# A helical minibinder against prefoldin subunit beta

The starting design was a 78-residue minibinder with two helices joined by a highly charged loop. Its target was prefoldin subunit beta from Thermoprotei, and at the outset the model could not place it on that target with any confidence.

Target sequence: MAEQIPPELQNRIMHLQQLQNQLNMIRLQKQSVELELREVERVLRELQSIPANEILYKSLGHILVKTTKEKVEKELNERKEILELRLETLKRQEKHIETQFNDIRRKVTEELTKIYKVKQAS

Starting design: SSSSSERQLAKILIQEAHQLFSLIEKLFKAIEKVKDEKDDKDDKDKDEKIISQLLEQIKDNLFVFILFLIIFILQFNP

A model of the two together, with the target as the first chain:
Amino acid sequence: MAEQIPPELQNRIMHLQQLQNQLNMIRLQKQSVELELREVERVLRELQSIPANEILYKSLGHILVKTTKEKVEKELNERKEILELRLETLKRQEKHIETQFNDIRRKVTEELTKIYKVKQAS
Amino acid sequence: SSSSSERQLAKILIQEAHQLFSLIEKLFKAIEKVKDEKDDKDDKDKDEKIISQLLEQIKDNLFVFILFLIIFILQFNP
């Protein structure tokens, strides 16, 4: 007995789900990078109100290590640049997969519409 | 053979449902974070953008879930 949904359409729907899983993973990574970037930017803003010669302490888990405002700002700006590059890469990957997802979604929607119209006419 | 296809389809439906619940949980956490933010407009704008992105992602995942549900009904409910 032939299936009511053509096998090629079923394969496209399976491909759509695979693309969605890829998008979900990329978006999780992107959100993680965005959250760290926001925290780095917040700390850089907070440092603006601290005098240049103030002694600061950096947490290394179980210990606090003495540092300077200048050192912290340099490290955070370098981290910010790395995070911005990672975010740009993730945005490009997301856009690429979104384009494929939207193309297949459009094709699936068109095929389902044809099937519905054929069933209505018979 | 239809038993194997039915199990595969049910597995996919469960996976899609779990993904939807995860996205909804993240949405509620993001909404709570916006409620707790006070005077930092930049942080509030960024969190509201995250909320909008989560809503769009939920919409896309719901679309895929509904497609698989339709296949399941049409193939295994003649």

All structures and changes in binding described here were computed by a model that evaluates predicted interfaces, and none was measured. Each candidate carried one substitution in the binder and was compared with the baseline, the best design up to that point.

## The two helices and the connecting loop

The first candidate carried F68K, in the second helix, and computed binding went down. Neither version had a reliable pose, so no particular contact could account for the drop. Lysine puts a charge where there had been a large aromatic ring, which may have disrupted the strongly hydrophobic stretch around this position. Phe68 was kept.

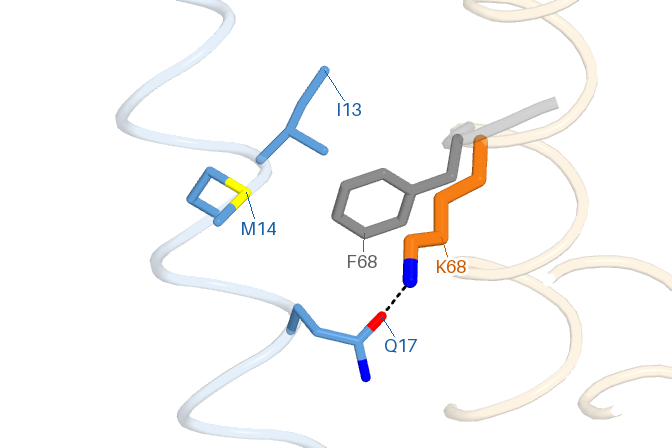
The F68K substitution beside target Ile13, Met14 and Gln17, with the old side chain in gray, the new one in orange and target residues in blue. In every panel, a dashed line is a polar contact in that particular model; some don't hold up in repeat predictions, and the text doesn't count them.

E37A, in the loop, left predicted affinity about where it had been. Alanine removed a negative charge and most of the side chain, but the binder's placement remained uncertain, and the substitution was not adopted.

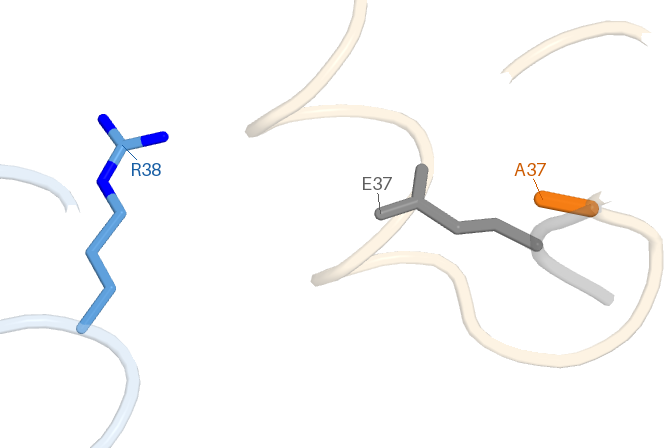
The E37A substitution, shown with target Arg38.

E37D was likewise neutral by the score. Aspartate kept the charge on a shorter side chain, and again no dependable pose emerged. Since neither removing nor shortening the acid mattered much, the position seemed to contribute little in this design. Glu37 stayed.

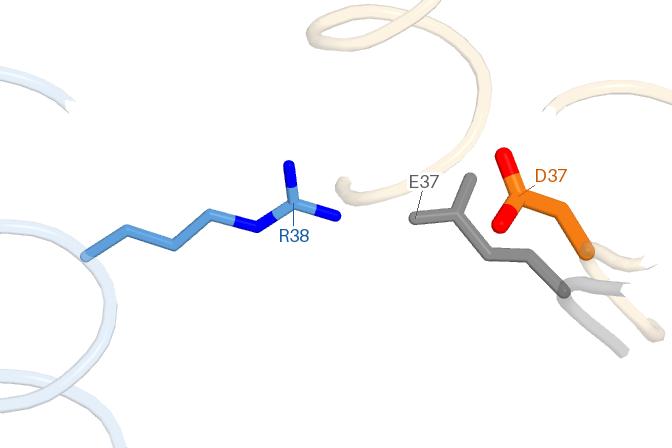
The E37D substitution, shown with target Arg38.

In the second helix, Q57K was computed to be unfavorable. It replaced a neutral amide with a longer, positively charged side chain. With the complex poorly defined both before and after, the loss could not be traced to a target residue.

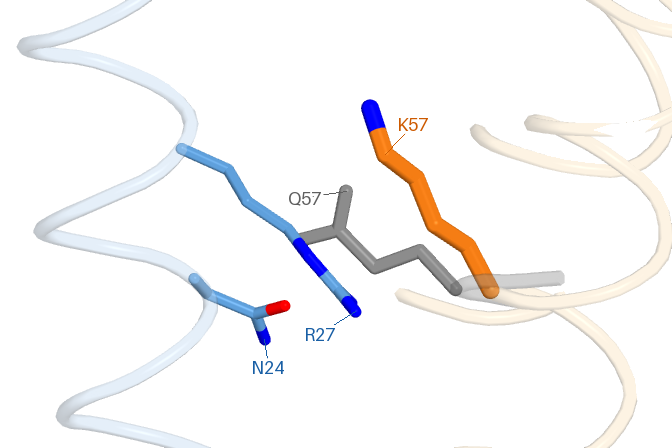
The Q57K substitution near target Asn24 and Arg27.

With the opposite charge, Q57E, predicted affinity also fell, and the pose was still unresolved. Glutamate is almost the same shape as glutamine, so the two results together suggested that a neutral side chain suited this position better than a charge of either sign. The baseline retained Gln57.

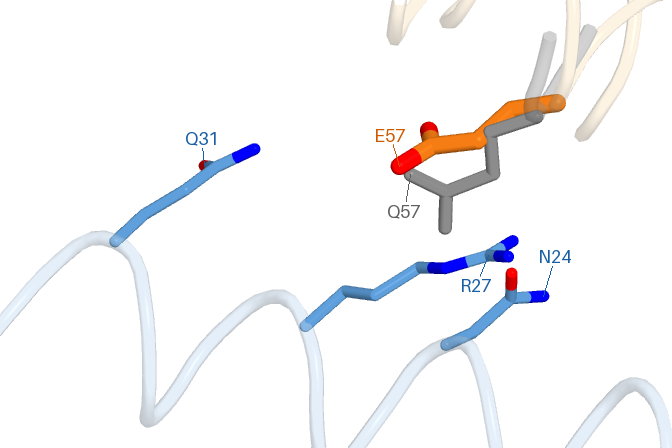
The Q57E substitution near target Asn24, Arg27 and Gln31.

I12V, in the first helix, made little difference to computed binding. Valine is a branched hydrophobic residue one carbon smaller than isoleucine, and this conservative change did not settle the binder onto the target. The starting design remained the baseline.

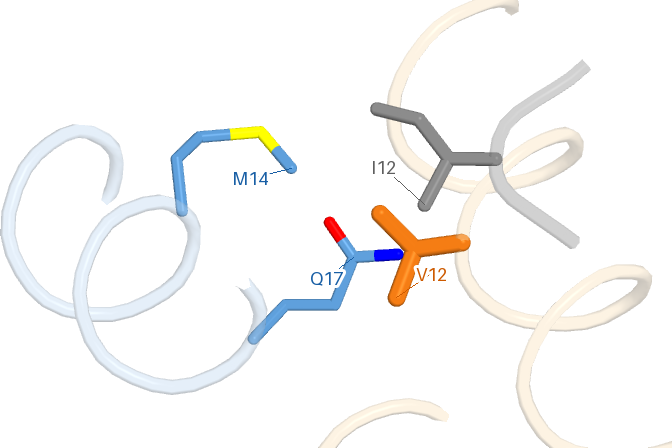
The I12V substitution beside target Met14 and Gln17.

## The surface from Leu28 to Arg38 of the target

With K26R, further along the first helix, predicted affinity rose. The lysine version had lacked a credible pose, but the model now placed the binder with Arg26 lying against target Leu28 and hydrogen bonding to target Gln31. Both residues are positively charged, so the gain probably came from arginine's flat guanidinium group, which can rest on a nonpolar side chain while donating hydrogen bonds. This candidate became the baseline.

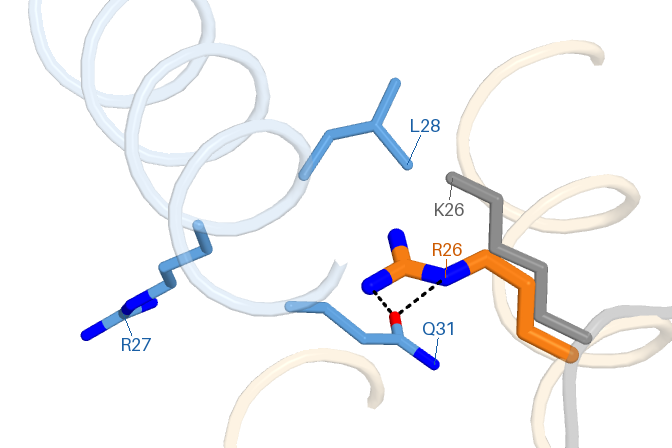
The K26R substitution with target Arg27, Leu28 and Gln31.

R26S was inferior by the score. The contacts with Leu28 and Gln31 disappeared, along with confidence in the pose as a whole. Serine can form hydrogen bonds, but it was presumably too short to reach across the interface. Arg26 was retained.

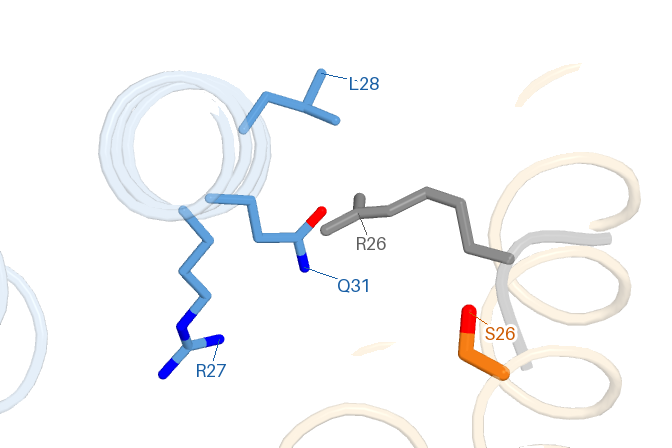
The R26S substitution with target Arg27, Leu28 and Gln31.

Computed binding was essentially unchanged by K33A, also in the first helix. Binder Lys33 had sat close to target Arg38, a pairing of like charges, whereas alanine made no lasting contact. Removing a possible repulsion thus brought no clear benefit, perhaps because the flexible lysine could already turn toward solvent. Lys33 stayed in the baseline.

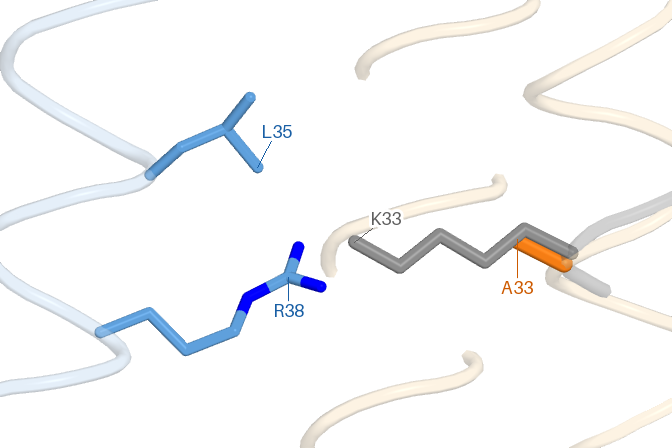
The K33A substitution near target Leu35 and Arg38.

D47E, near the start of the second helix, was expected to hurt binding. Binder Asp47 had formed a salt bridge with target Arg38, and glutamate preserved it. Elsewhere, binder Asn61 even gained a hydrogen bond to target Gln20. These contacts did not explain the decline, and the substitution was dropped.

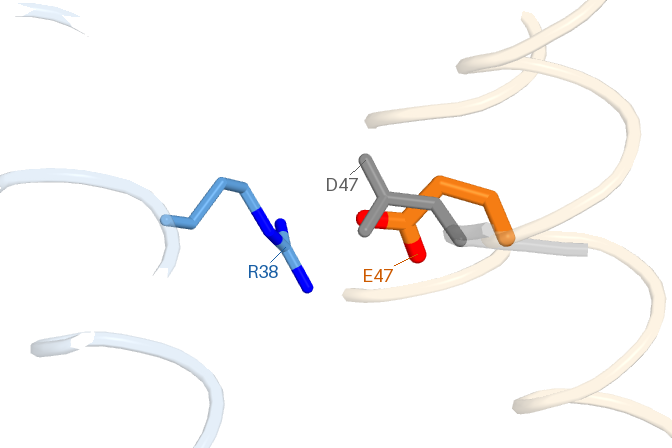
The D47E substitution facing target Arg38.

Predicted affinity fell with D47G as well. Glycine gave up the salt bridge to Arg38 and formed nothing steady in its place, and it also tends to destabilize helices. Because glutamate had kept the bridge and still done worse, charge alone seemed insufficient here, and the shorter reach of aspartate may have mattered too. Asp47 was kept.

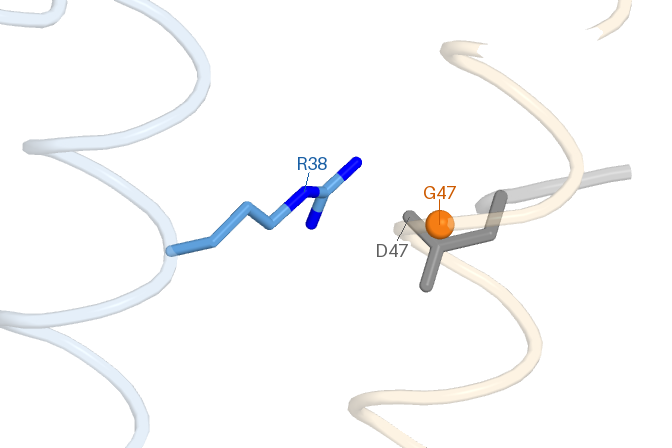
The D47G substitution facing target Arg38.

When R26D was tested, computed binding went down sharply. The packing on Leu28 and the hydrogen bond to Gln31 were lost, and the model could no longer position the binder reliably. A short, negatively charged side chain offers little surface to a leucine and cannot donate hydrogen bonds as arginine does, which plausibly made it such a poor replacement. The K26R design remained the baseline.

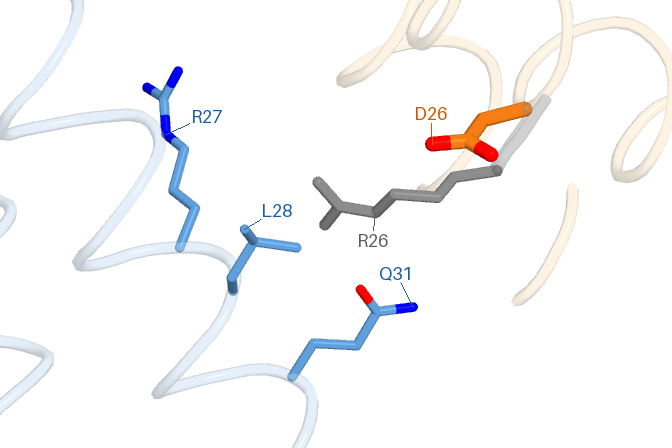
The R26D substitution with target Arg27, Leu28 and Gln31.

## The polar middle of the interface

D60E, in the second helix, was computed to be favorable. Binder Asp60 had rested against target Phe101 and formed a salt bridge with target Arg105. Glutamate maintained the Phe101 contact but paired with target Arg27 instead, while also coming near the like charge of target Glu98. The extra methylene group apparently allowed a better-placed salt bridge, worth more than any repulsion it introduced. K26R/D60E became the baseline.

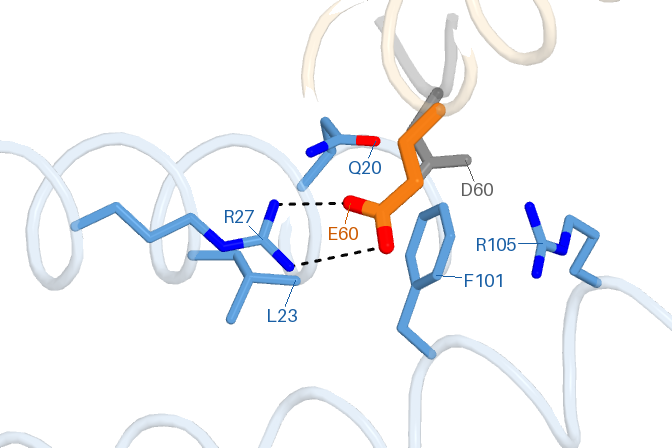
The D60E substitution among target Gln20, Leu23, Arg27, Phe101 and Arg105.

On this background, R26L caused a large fall in predicted affinity. Although leucine might seem a natural partner for target Leu28, it held no stable contact with the target, and it could not hydrogen bond to Gln31. Binder Gln19 also lost its hydrogen bond to target Asn24, so the effect spread along the helix. Among the residues tried at position 26, only arginine combined long reach with a flat hydrogen-bonding tip, the likely reason for its advantage. It was retained.

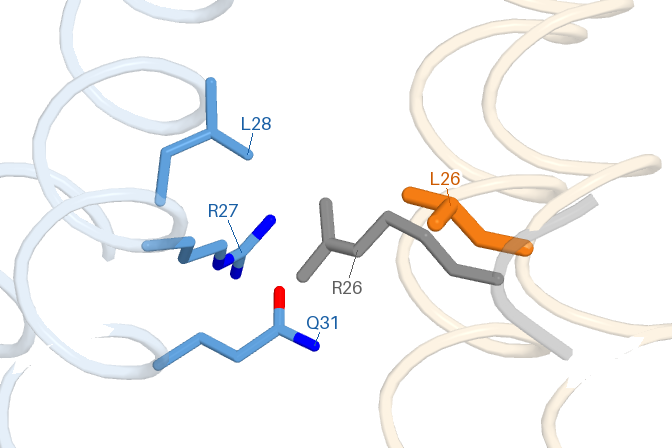
The R26L substitution with target Arg27, Leu28 and Gln31.

Q19I, in the first helix, was inferior to the baseline by the score. Binder Gln19 had both packed against target Asn24 and hydrogen bonded to it, while isoleucine kept only the packing. The hydrogen bond from binder Glu16 to target Gln17 vanished too. This amide-rich patch of the target appeared to prefer a polar partner, and Gln19 stayed.

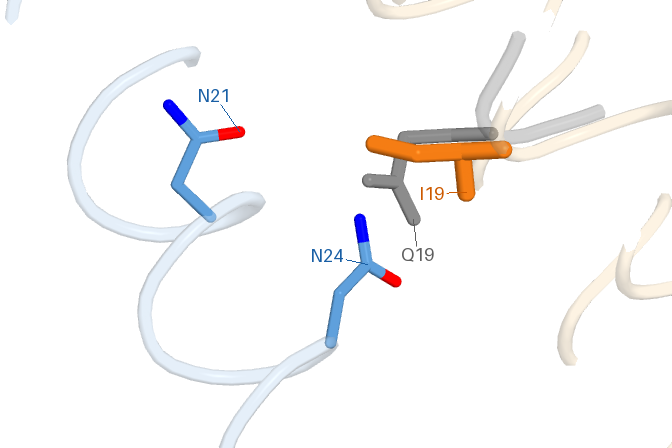
The Q19I substitution beside target Asn21 and Asn24.

Computed binding also went down with N61L, in the second helix. Binder Asn61 had lain against target Gln20 and hydrogen bonded to Asn24, whereas leucine merely grazed Gln20. Binder Gln19 gained a hydrogen bond to target Asn21 but stopped packing on Asn24. As at position 19, replacing an amide with a hydrocarbon seemed to leave the target's polar groups less well matched. Asn61 was kept.

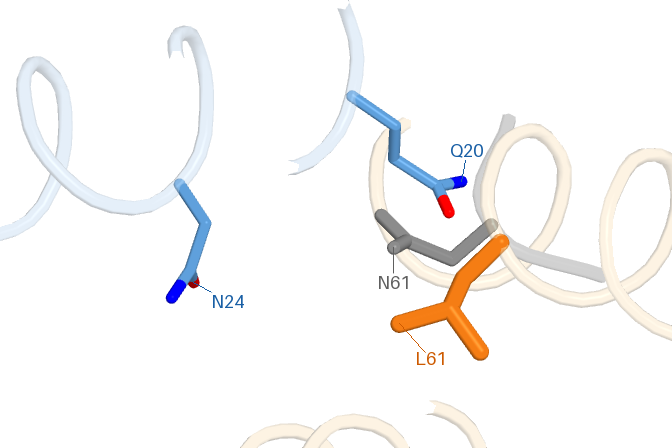
The N61L substitution beside target Gln20 and Asn24.

## The binder's C-terminal end

With Q75V, toward the end of the second helix, predicted affinity rose substantially. Binder Gln75 had touched target Ala2, whereas valine nestled against target Gln4, Ile5 and Ile115. A compact hydrophobic side chain probably suited the two isoleucines better than an amide did.

The whole pose shifted as well. Binder Gln8 and Glu60 gained hydrogen bonds to target Gln10 and Gln20, respectively, and binder Lys46 came to lie against target Arg38. In exchange, binder Glu16 lost its hydrogen bond to Gln17, and binder Gln19 and Val64 no longer packed on Asn24 and Gln20, respectively. The gain may therefore have reflected the new seating as well as the valine's own contacts. The substitution was carried forward.

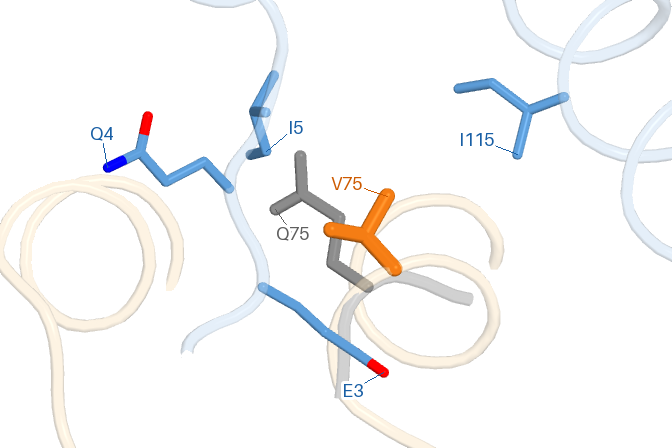
The Q75V substitution with target Glu3, Gln4, Ile5 and Ile115, with the old binder laid onto the new pose.

## The assembled interface

The best design overall was K26R/D60E/Q75V. It was far superior to the starting design by the score, and its interface was predicted with confidence.

Final design: SSSSSERQLAKILIQEAHQLFSLIERLFKAIEKVKDEKDDKDDKDKDEKIISQLLEQIKENLFVFILFLIIFILVFNP

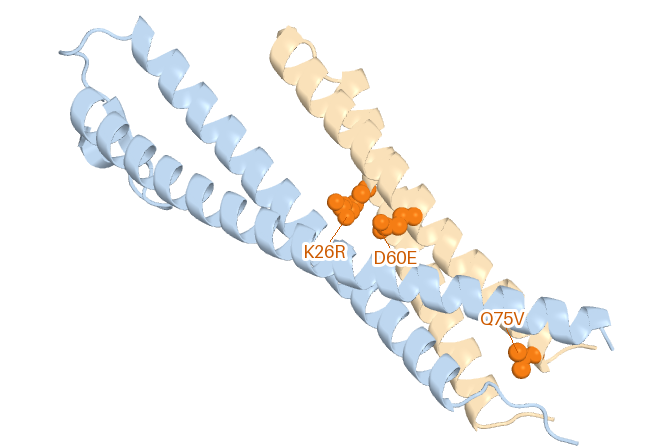
The whole final complex, with the target in pale blue, the binder in pale orange and the side chains that differ from the start as orange spheres.

## What the predictions favor against this target

At one end of the site, the predictions favored hydrophobic side chains. Binder Val75 and Phe76 covered target Ile5, while Leu9, Ile12, Phe68 and Ile71 gathered around target Ile13. Binder Leu67, Ile70, Ile71 and Leu74 lined the target surface formed by Val108, Leu112, Ile115 and Tyr116, and Val64 met target Phe101. Most of these positions were never varied, so their roles rested on the modelled structure. The clearest evidence was at position 75, where a small branched hydrophobe was much preferred to glutamine.

In the middle, the predictions favored polar residues: amides at binder positions 19 and 61 to hydrogen bond with target Asn24, and glutamate at position 60 to reach Arg27 and Gln20. At the far end, they favored arginine at position 26, against Leu28 and Gln31, and aspartate at position 47, opposite Arg38. Positions 33 and 37 tolerated the substitutions tried.

The changes to avoid, by these predictions, were short or purely hydrophobic residues at position 26, hydrophobic replacements for the amides at 19 and 61, and lengthening or removing the acid at 47. A charge at 57 and a lysine at 68 were also disfavored, although both were tested before the binder had a reliable pose.